# Fitting a nanobody to a putative mercuric resistance operon regulatory protein

This site mixes chemistries in a small space. Acidic side chains and exposed hydrophobic residues share its helices, while a neighboring loop presents basic side chains and open backbone. A binder has to cover the nonpolar surface without leaving polar groups stranded. The target is a putative mercuric resistance operon regulatory protein from Bacteriovoracales, possibly just one domain of it, and the binder is a nanobody (VHH). All structures and binding changes described here are model predictions, not experimental observations.

Target sequence: MLVGELSKKLGIPSSTIRYYEKIDLIPKIRDNNGYRNYPEEVVDLLRLVITAKELGFTLAEIKEFSSLIQELGQDRGRIRKKLELKIEDIEAKIKELRQFKKNISKLLTAKCPL

Starting nanobody: QVQLQESGGGLVQSGGSLRLSCAASRNKIDIRPSGWYRQAPGNQRELVASISLLGTITYVDSVKGRFTISRDIAENTVYLQMNSLNPEDTAVYYCKGYAFRDGYIDAYWGKGTQVTVSS

Backbone model:
């Protein structure tokens, strides 16, 4: 998939995709006759990056996730353990968000004794 | 040495089934098999089916409902179940995989397995 198609599909500028590649949020693509053809594996990483950014993760946190995902194929016990710890951190945030949702919902369903 | 190994090709009658498998060599576990392409004589290689890093599955229209891609993460293996085969499915089927190395992503191809569907 060329960068223009990817930009349209993901709803982000081509310059943003190039910037993420430059700062190692996603892997670099080897050119083929001056064209970068983005494989589905990179599209998935981009979706993760975009989603994490929308959820309020810092750029540093997102870069760490992307690096760990890219290295997981080496099946190192240390890399897998690091990802498992990140999943636990995410579960804790989900629990906090569920509690926040319940608190906000009380404002909408606040009982009127009347 | 071959980095991706396909198996399960062969000769089958029209309406028959085959199951293809593709695994990375034991010493190349950083290569993740992700999809199947095919090439008939005189044609360009075309995508048949893929399963992405996060499990998004894509099929070419001509195989939808007949072919099923799946994977076994623990065995680092991708499968293609091919049902209701017809002569137009005759081709060499190639496994494609990816590896992340030195900040790059690179594609790797198997050597291919012949699938022949007789009338």
């Amino acid at each position: 998939m060329l960068v223009g198609e990817l930009s349209k599909k993901l709803g982000i500028p081509s310059s943003t995709i190039r910037y993420y590649e430059k700062i190692d949020l996603i892997p670099k693509i080897r050119d083929n006759n001056g064209y970068r053809n983005y494989p589905e594996e990179v599209v998935d990483l981009l979706r993760l990056v975009i989603t994490a950014k929308e959820l309020g993760f810092t750029l540093a946190e997102i870069k760490e996730f992307s690096s760990l995902i890219q290295e997981l194929g080496q099946d190192r016990g240390r890399i897998r353990k690091k990802l498992e710890l990140k999943i636990e951190d995410i579960e804790a945030k989900i629990k906090e968000l569920r509690q926040f949702k319940k608190n906000i919902s009380k404002l909408l369903t606040a009982k009127c004794p009347l | 040495q071959v980095q991706l190994q396909e198996s399960g090709g062969g000769l089958v009658q029209s309406g028959g089934s085959l199951r293809l498998s593709c695994a990375a060599s034991r010493n190349k576990i950083d290569i993740r098999p992700s999809g199947w392409y095919r090439q008939a004589p005189g044609n360009q290689r075309e995508l048949v089916a893929s399963i992405s890093l996060l499990g998004t599955i894509t099929y070419v229209d001509s195989v939808k409902g007949r072919f099923t891609i799946s994977r076994d993460i623990a065995e680092n293996t991708v499968y293609l179940q091919m049902n209701s085969l017809n002569p137009e499915d005759t081709a060499v089927y190639y496994c494609k995989g990816y590896a992340f190395r030195d900040g790059y992503i690179d594609a790797y191809w198997g050597k291919g397995t012949q699938v022949t569907v007789s009338s």

Numbering runs sequentially along each chain, with no antibody scheme. Every replacement is in the binder, and each candidate is compared with the template, the best design so far.

## 1. Positions 104 and 106

Two CDR3 replacements come together: Y to R at position 104 and D to G at position 106. Y104 lies against target K28 and R30, and D106 forms a salt bridge with that arginine. Predicted binding is sharply reduced, and the template stays. The model cannot place this candidate reliably, so its contacts are unknown. Removing an acid while adding a base beside a basic loop plausibly causes repulsion.

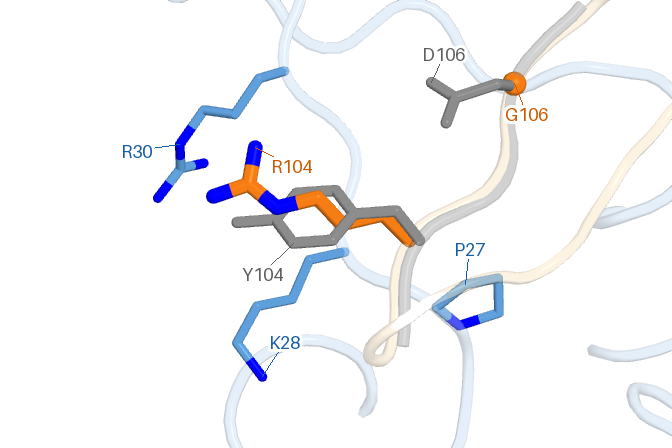
Y104R and D106G by target P27, K28 and R30, with old side chains in gray, new ones in orange and target residues in blue. Only one of the repeated predictions is pictured each time, with dashes for its possible hydrogen bonds; the text counts only contacts that most of the models share.

## 2. Positions 30 and 107

This candidate has D to G at position 30 in CDR1 and A to L at position 107 in CDR3. D30 rests on target G73 and Q74, while A107 has no lasting contact. The predicted effect is positive, and this becomes the template. G30 only grazes G73, and L107 covers target P39, which binder Y98 releases. Binder R32 gains a hydrogen bond to the target's I69 backbone, and binder K96 pairs with target E41. Either the added hydrophobic contact or the removal of an acid could be responsible.

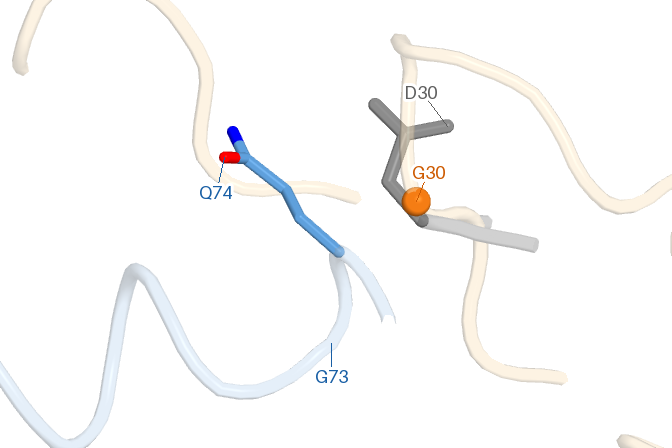
D30G beside target G73 and Q74.

## 3. Position 58

In CDR2, the replacement is T to K at position 58, where the threonine makes no persistent target contact. Predicted binding is essentially unchanged, so the template stays. The lysine forms a salt bridge with target E40 but also approaches target K9, and binder R32 loses its backbone bond. Attraction and repulsion may roughly cancel.

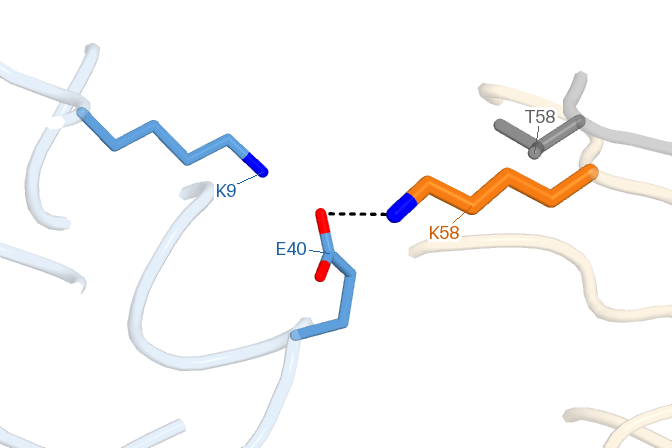
T58K with target K9 and E40.

## 4. Positions 53 and 104

Here L to R at position 53 joins Y to N at position 104. L53, in CDR2, contacts target L45 and I69 and bonds to D44 through its backbone; Y104 now spans target K28, I29 and R30. The calculation strongly disfavors the pair, and it is dropped. R53 bonds to the target's I69 backbone and meets L72, while N104 only brushes the loop. Binder I105 loses its backbone bond to target K28, suggesting that the smaller residue loosens CDR3, although the arginine may also contribute.

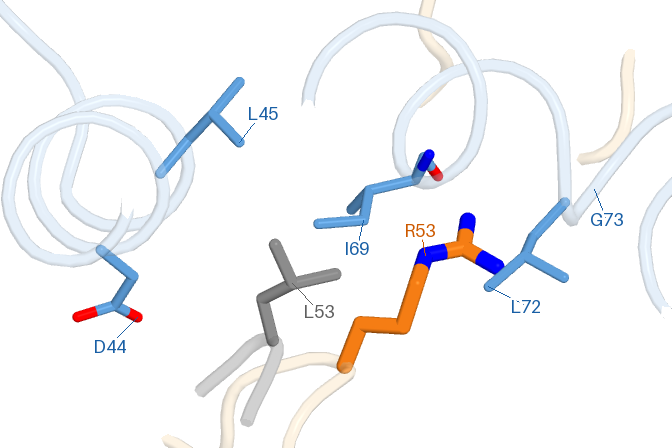
L53R among target D44, L45, I69, L72 and G73.

## 5. Positions 32 and 104

The replacements are R to F at position 32, whose arginine bonds to the target's I69 backbone, and Y to H at position 104, on the target loop. This candidate is expected to be a weaker binder and is set aside. F32 lies on target G73 but cannot supply that hydrogen bond. H104 keeps target K28 and R30 but misses I29. Either loss could explain the result.

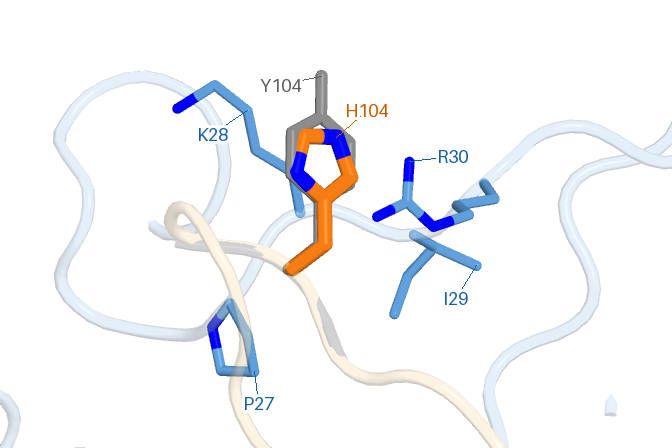
Y104H against target P27, K28, I29 and R30.

## 6. Positions 28 and 104

K to R at position 28 changes a CDR1 residue that skims target Q74, and Y to F at position 104 removes the hydroxyl from the ring on the target loop. The modelled interaction holds about level, and neither replacement is kept. Binder R28 makes no stable contact, while F104 covers target K28, I29 and R30 as tyrosine does. The hydroxyl therefore looks dispensable.

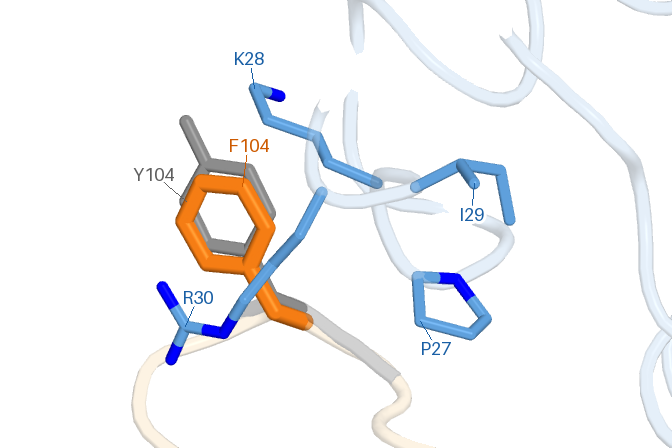
Y104F against target P27, K28, I29 and R30.

## 7. Positions 101 and 105

CDR3 receives R to E at position 101 and I to A at position 105. R101 has no regular partner, while I105 contacts target P27, P39 and V42 and shares a backbone hydrogen bond with target K28. The predicted effect is neutral, leaving the template in place. E101 grazes target Q74, and A105 keeps only P27 and the backbone bond. That bond may matter more than side-chain bulk, unless the glutamate offsets a loss.

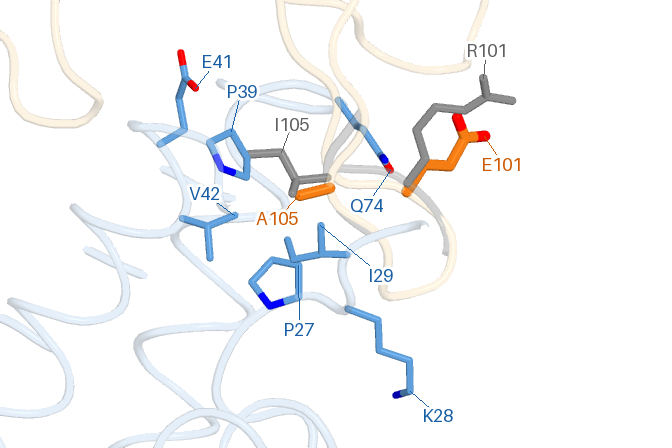
I105A and R101E, with target residues including P27, K28, P39, V42 and Q74.

## 8. Position 34

The replacement is S to E at position 34, a CDR1 serine that hydrogen bonds to target E41. The modelled interaction gets weaker, and the serine stays. The new carboxylate sits close to E41, and binder L54 slips off target L48. Trading a hydrogen bond for like-charge repulsion is the likely cause.

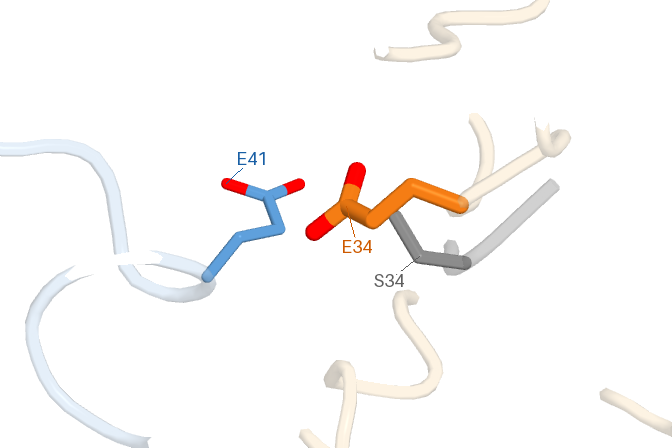
S34E next to target E41.

## 9. Positions 30 and 104

This candidate combines G to L at position 30 with Y to Q at position 104. The glycine just reaches target G73, and the tyrosine covers the target loop. Predicted binding is greatly reduced, so both are discarded. L30 settles on G73, but Q104 hardly engages the loop. As in the asparagine candidate, binder I105 loses its backbone bond and D106 its packing on target R30. The repeated pattern implicates position 104 without clearing the leucine.

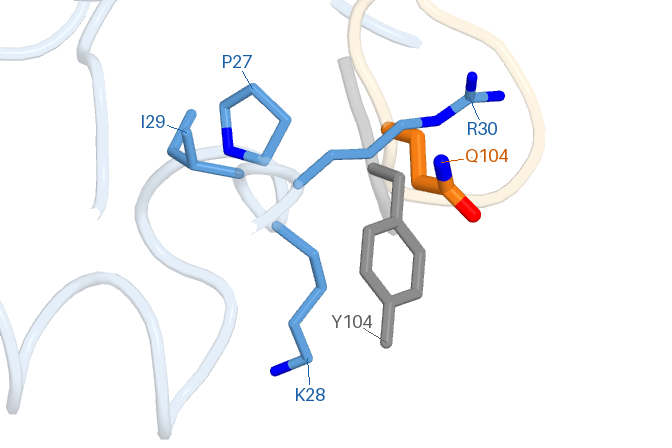
Y104Q by target P27, K28, I29 and R30.

## 10. Position 54

In CDR2, L to H at position 54 alters a residue that lies against target D44 and L48 and bonds to D44 through its backbone. The predicted effect is negative, and leucine is retained. Histidine makes only glancing contact with both, and the hydrogen bonds from binder S52 and R32 disappear. A flat, polar ring probably fits this surface less well than a branched hydrocarbon.

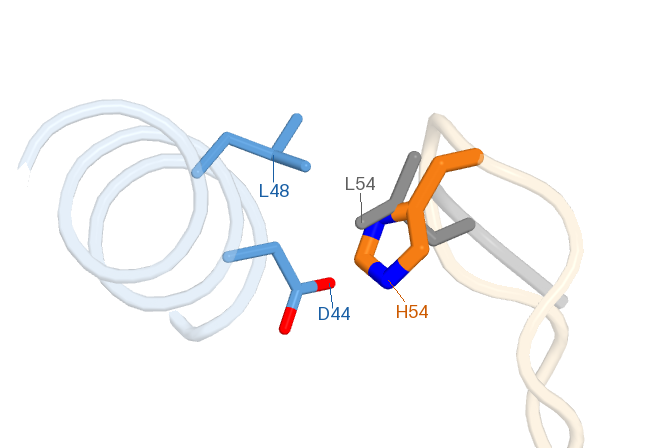
L54H with target D44 and L48.

## 11. Position 53

The replacement is L to Q at position 53, where leucine meets target D44, L45 and I69. The calculation shows no clear preference, so the template stands. Glutamine stays against I69 and bonds to its backbone, while binder R32 lets go of that backbone. The new bond may compensate for the lost contacts.

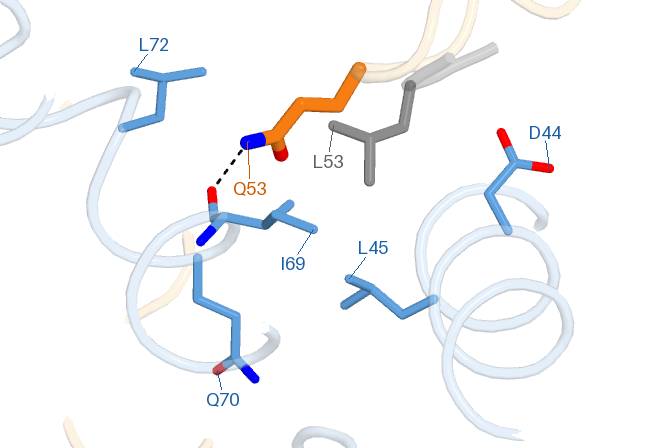
L53Q among target D44, L45, I69, Q70 and L72.

## 12. Positions 53 and 103

L to H at position 53 is paired with G to D at position 103. The leucine touches target L45 and I69, and the CDR3 glycine bonds backbone to backbone with target K28. This candidate is expected to be a much weaker binder and is not kept. The nanobody shifts on the target, with H53 bonding to the I69 backbone and reaching L72. D103 keeps its backbone bond but approaches target D24, while binder R101 nears target R30. These like-charge pairs may be costly, though neither replacement is isolated.

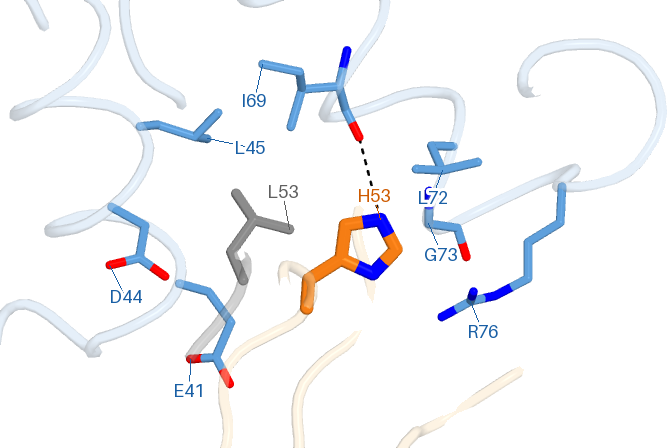
L53H with target residues including D44, L45, I69 and L72.

## 13. Positions 52 and 58

CDR2 takes S to G at position 52 and T to K at position 58. The serine hydrogen bonds to target D44, and the threonine is free of the target. Predicted binding is improved, making this the template. G52 scarcely contacts D44, and K58 pairs with target E40, this time without approaching K9. Since the lysine alone is neutral, the gain appears to need the glycine, which perhaps lets CDR2 settle differently.

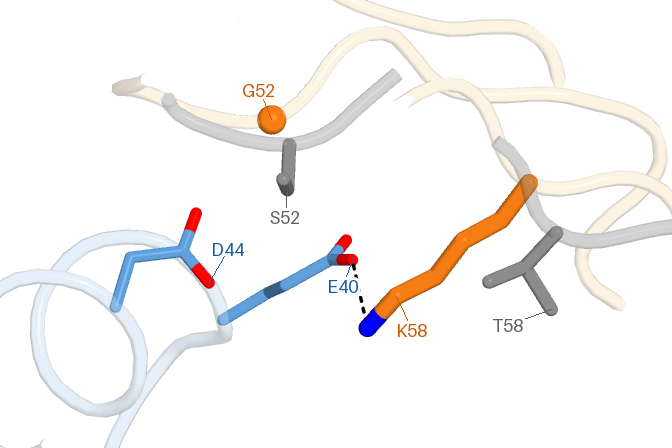
S52G and T58K with target E40 and D44.

## 14. Position 101

The replacement is R to P at position 101, where the arginine lightly touches target Q74. The calculation favors this candidate, and it becomes the template. Proline only skims target R30. Binder R32 regains its bond to the I69 backbone, while binder S50 and F100 lose hydrogen bonds to target E40 and Q74, respectively. These contacts do not clearly explain the gain; proline may stiffen CDR3 in a useful shape.

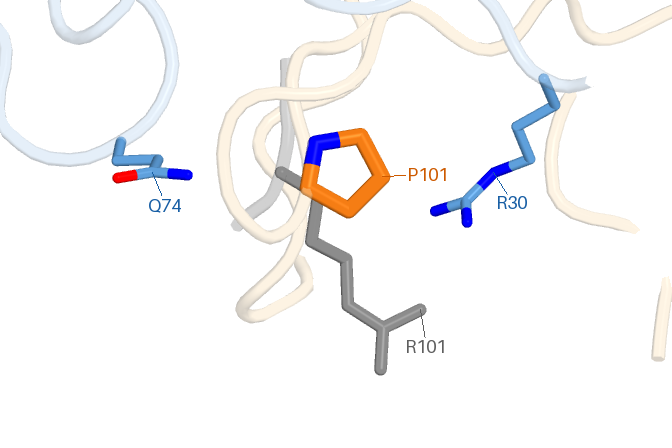
R101P with target R30 and Q74.

## 15. Positions 100 and 105

This candidate has F to N at position 100 and I to K at position 105. F100 contacts target P27, L45 and Q70, while I105 meets P27, P39, E41 and V42 and bonds to the K28 backbone. The modelled interaction gets far weaker, and the template stays. No dependable binding arrangement emerges. Two polar side chains probably suit this largely hydrophobic patch poorly, though their separate costs are unknown.

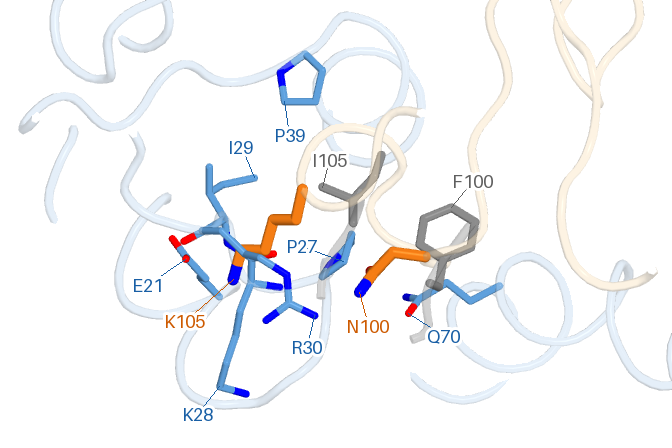
I105K and F100N laid onto the template's pose, with target residues including P27, K28, P39 and Q70.

## 16. Position 104

Y to D at position 104 is made alone, removing the ring that spans target K28, I29 and R30. The predicted effect is strongly negative, so tyrosine remains. Aspartate makes only faint contact with the loop, despite the positive charges there. Taken with the other candidates, this suggests that the loop needs a broad aromatic surface more than an opposite charge at this position.

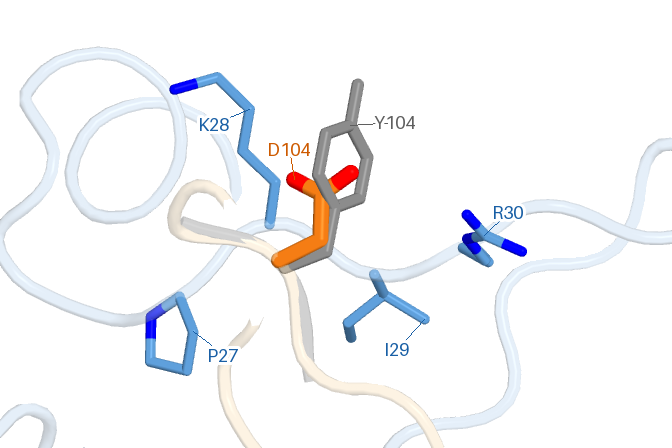
Y104D by target P27, K28, I29 and R30.

## 17. Position 98

In CDR3, Y to V at position 98 shrinks a side chain resting on target E41. Predicted binding is about the same, and the template is kept. Valine still reaches E41, while nearby contacts reshuffle, including the loss of binder F100's contact with target L45. The ring seems unnecessary here.

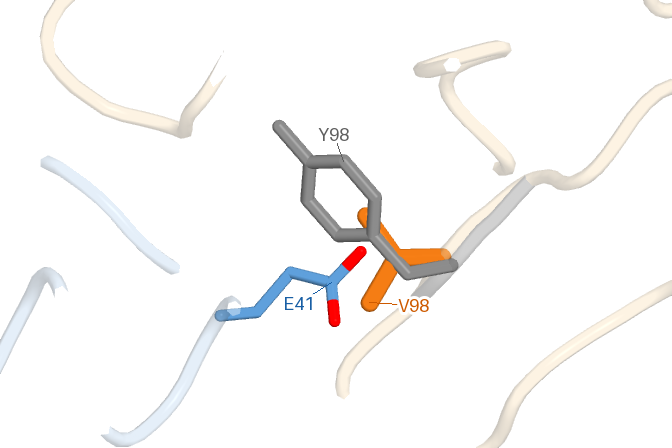
Y98V beside target E41.

## The resulting design and what the target wants

The best design is candidate 14, which carries G30, G52, K58, P101 and L107. It has a confidently modelled interface and is expected to be a much stronger binder than the starting nanobody.

Its sequence: QVQLQESGGGLVQSGGSLRLSCAASRNKIGIRPSGWYRQAPGNQRELVASIGLLGTIKYVDSVKGRFTISRDIAENTVYLQMNSLNPEDTAVYYCKGYAFPDGYIDLYWGKGTQVTVSS

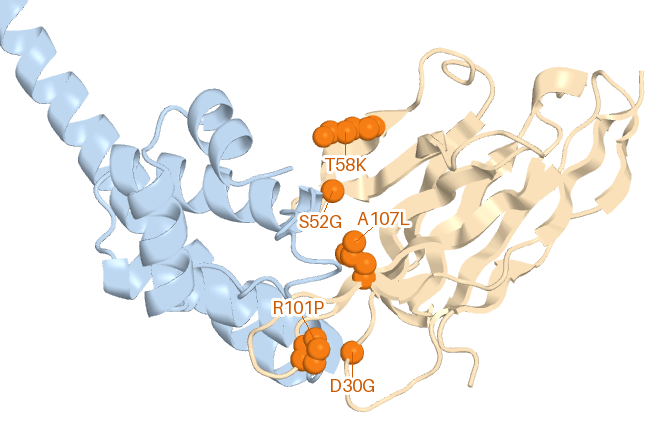
The whole final complex, with the target in pale blue, the binder in pale orange and side chains that differ from the start as orange spheres.

The predictions favor a CDR3 that follows the target loop closely. Position 104 needs a large aromatic ring, Y or F, over target K28 to R30. Binder G103 and I105 bond to the target's K28 backbone, and D106 pairs with target R30. Binder F100, I105 and L107 cover the patch formed by target P27, P39, V42 and L45. Position 105 appears to tolerate alanine, position 98 accepts valine, and proline is preferred at 101.

On the helices, the calculations favor leucine at binder position 54 against target L48, with leucine or glutamine at 53. Binder R32 reaches the target's I69 and Q70 backbone, and K96 pairs with target E41. G30 with L107, and G52 with K58, are supported only as pairs.

The predictions argue against an acid at binder position 34, histidine at 54, and small or polar residues at 104. They also disfavor making 100 and 105 polar together, and give reason for caution with an acid at 103 or the loss of the acid at 106.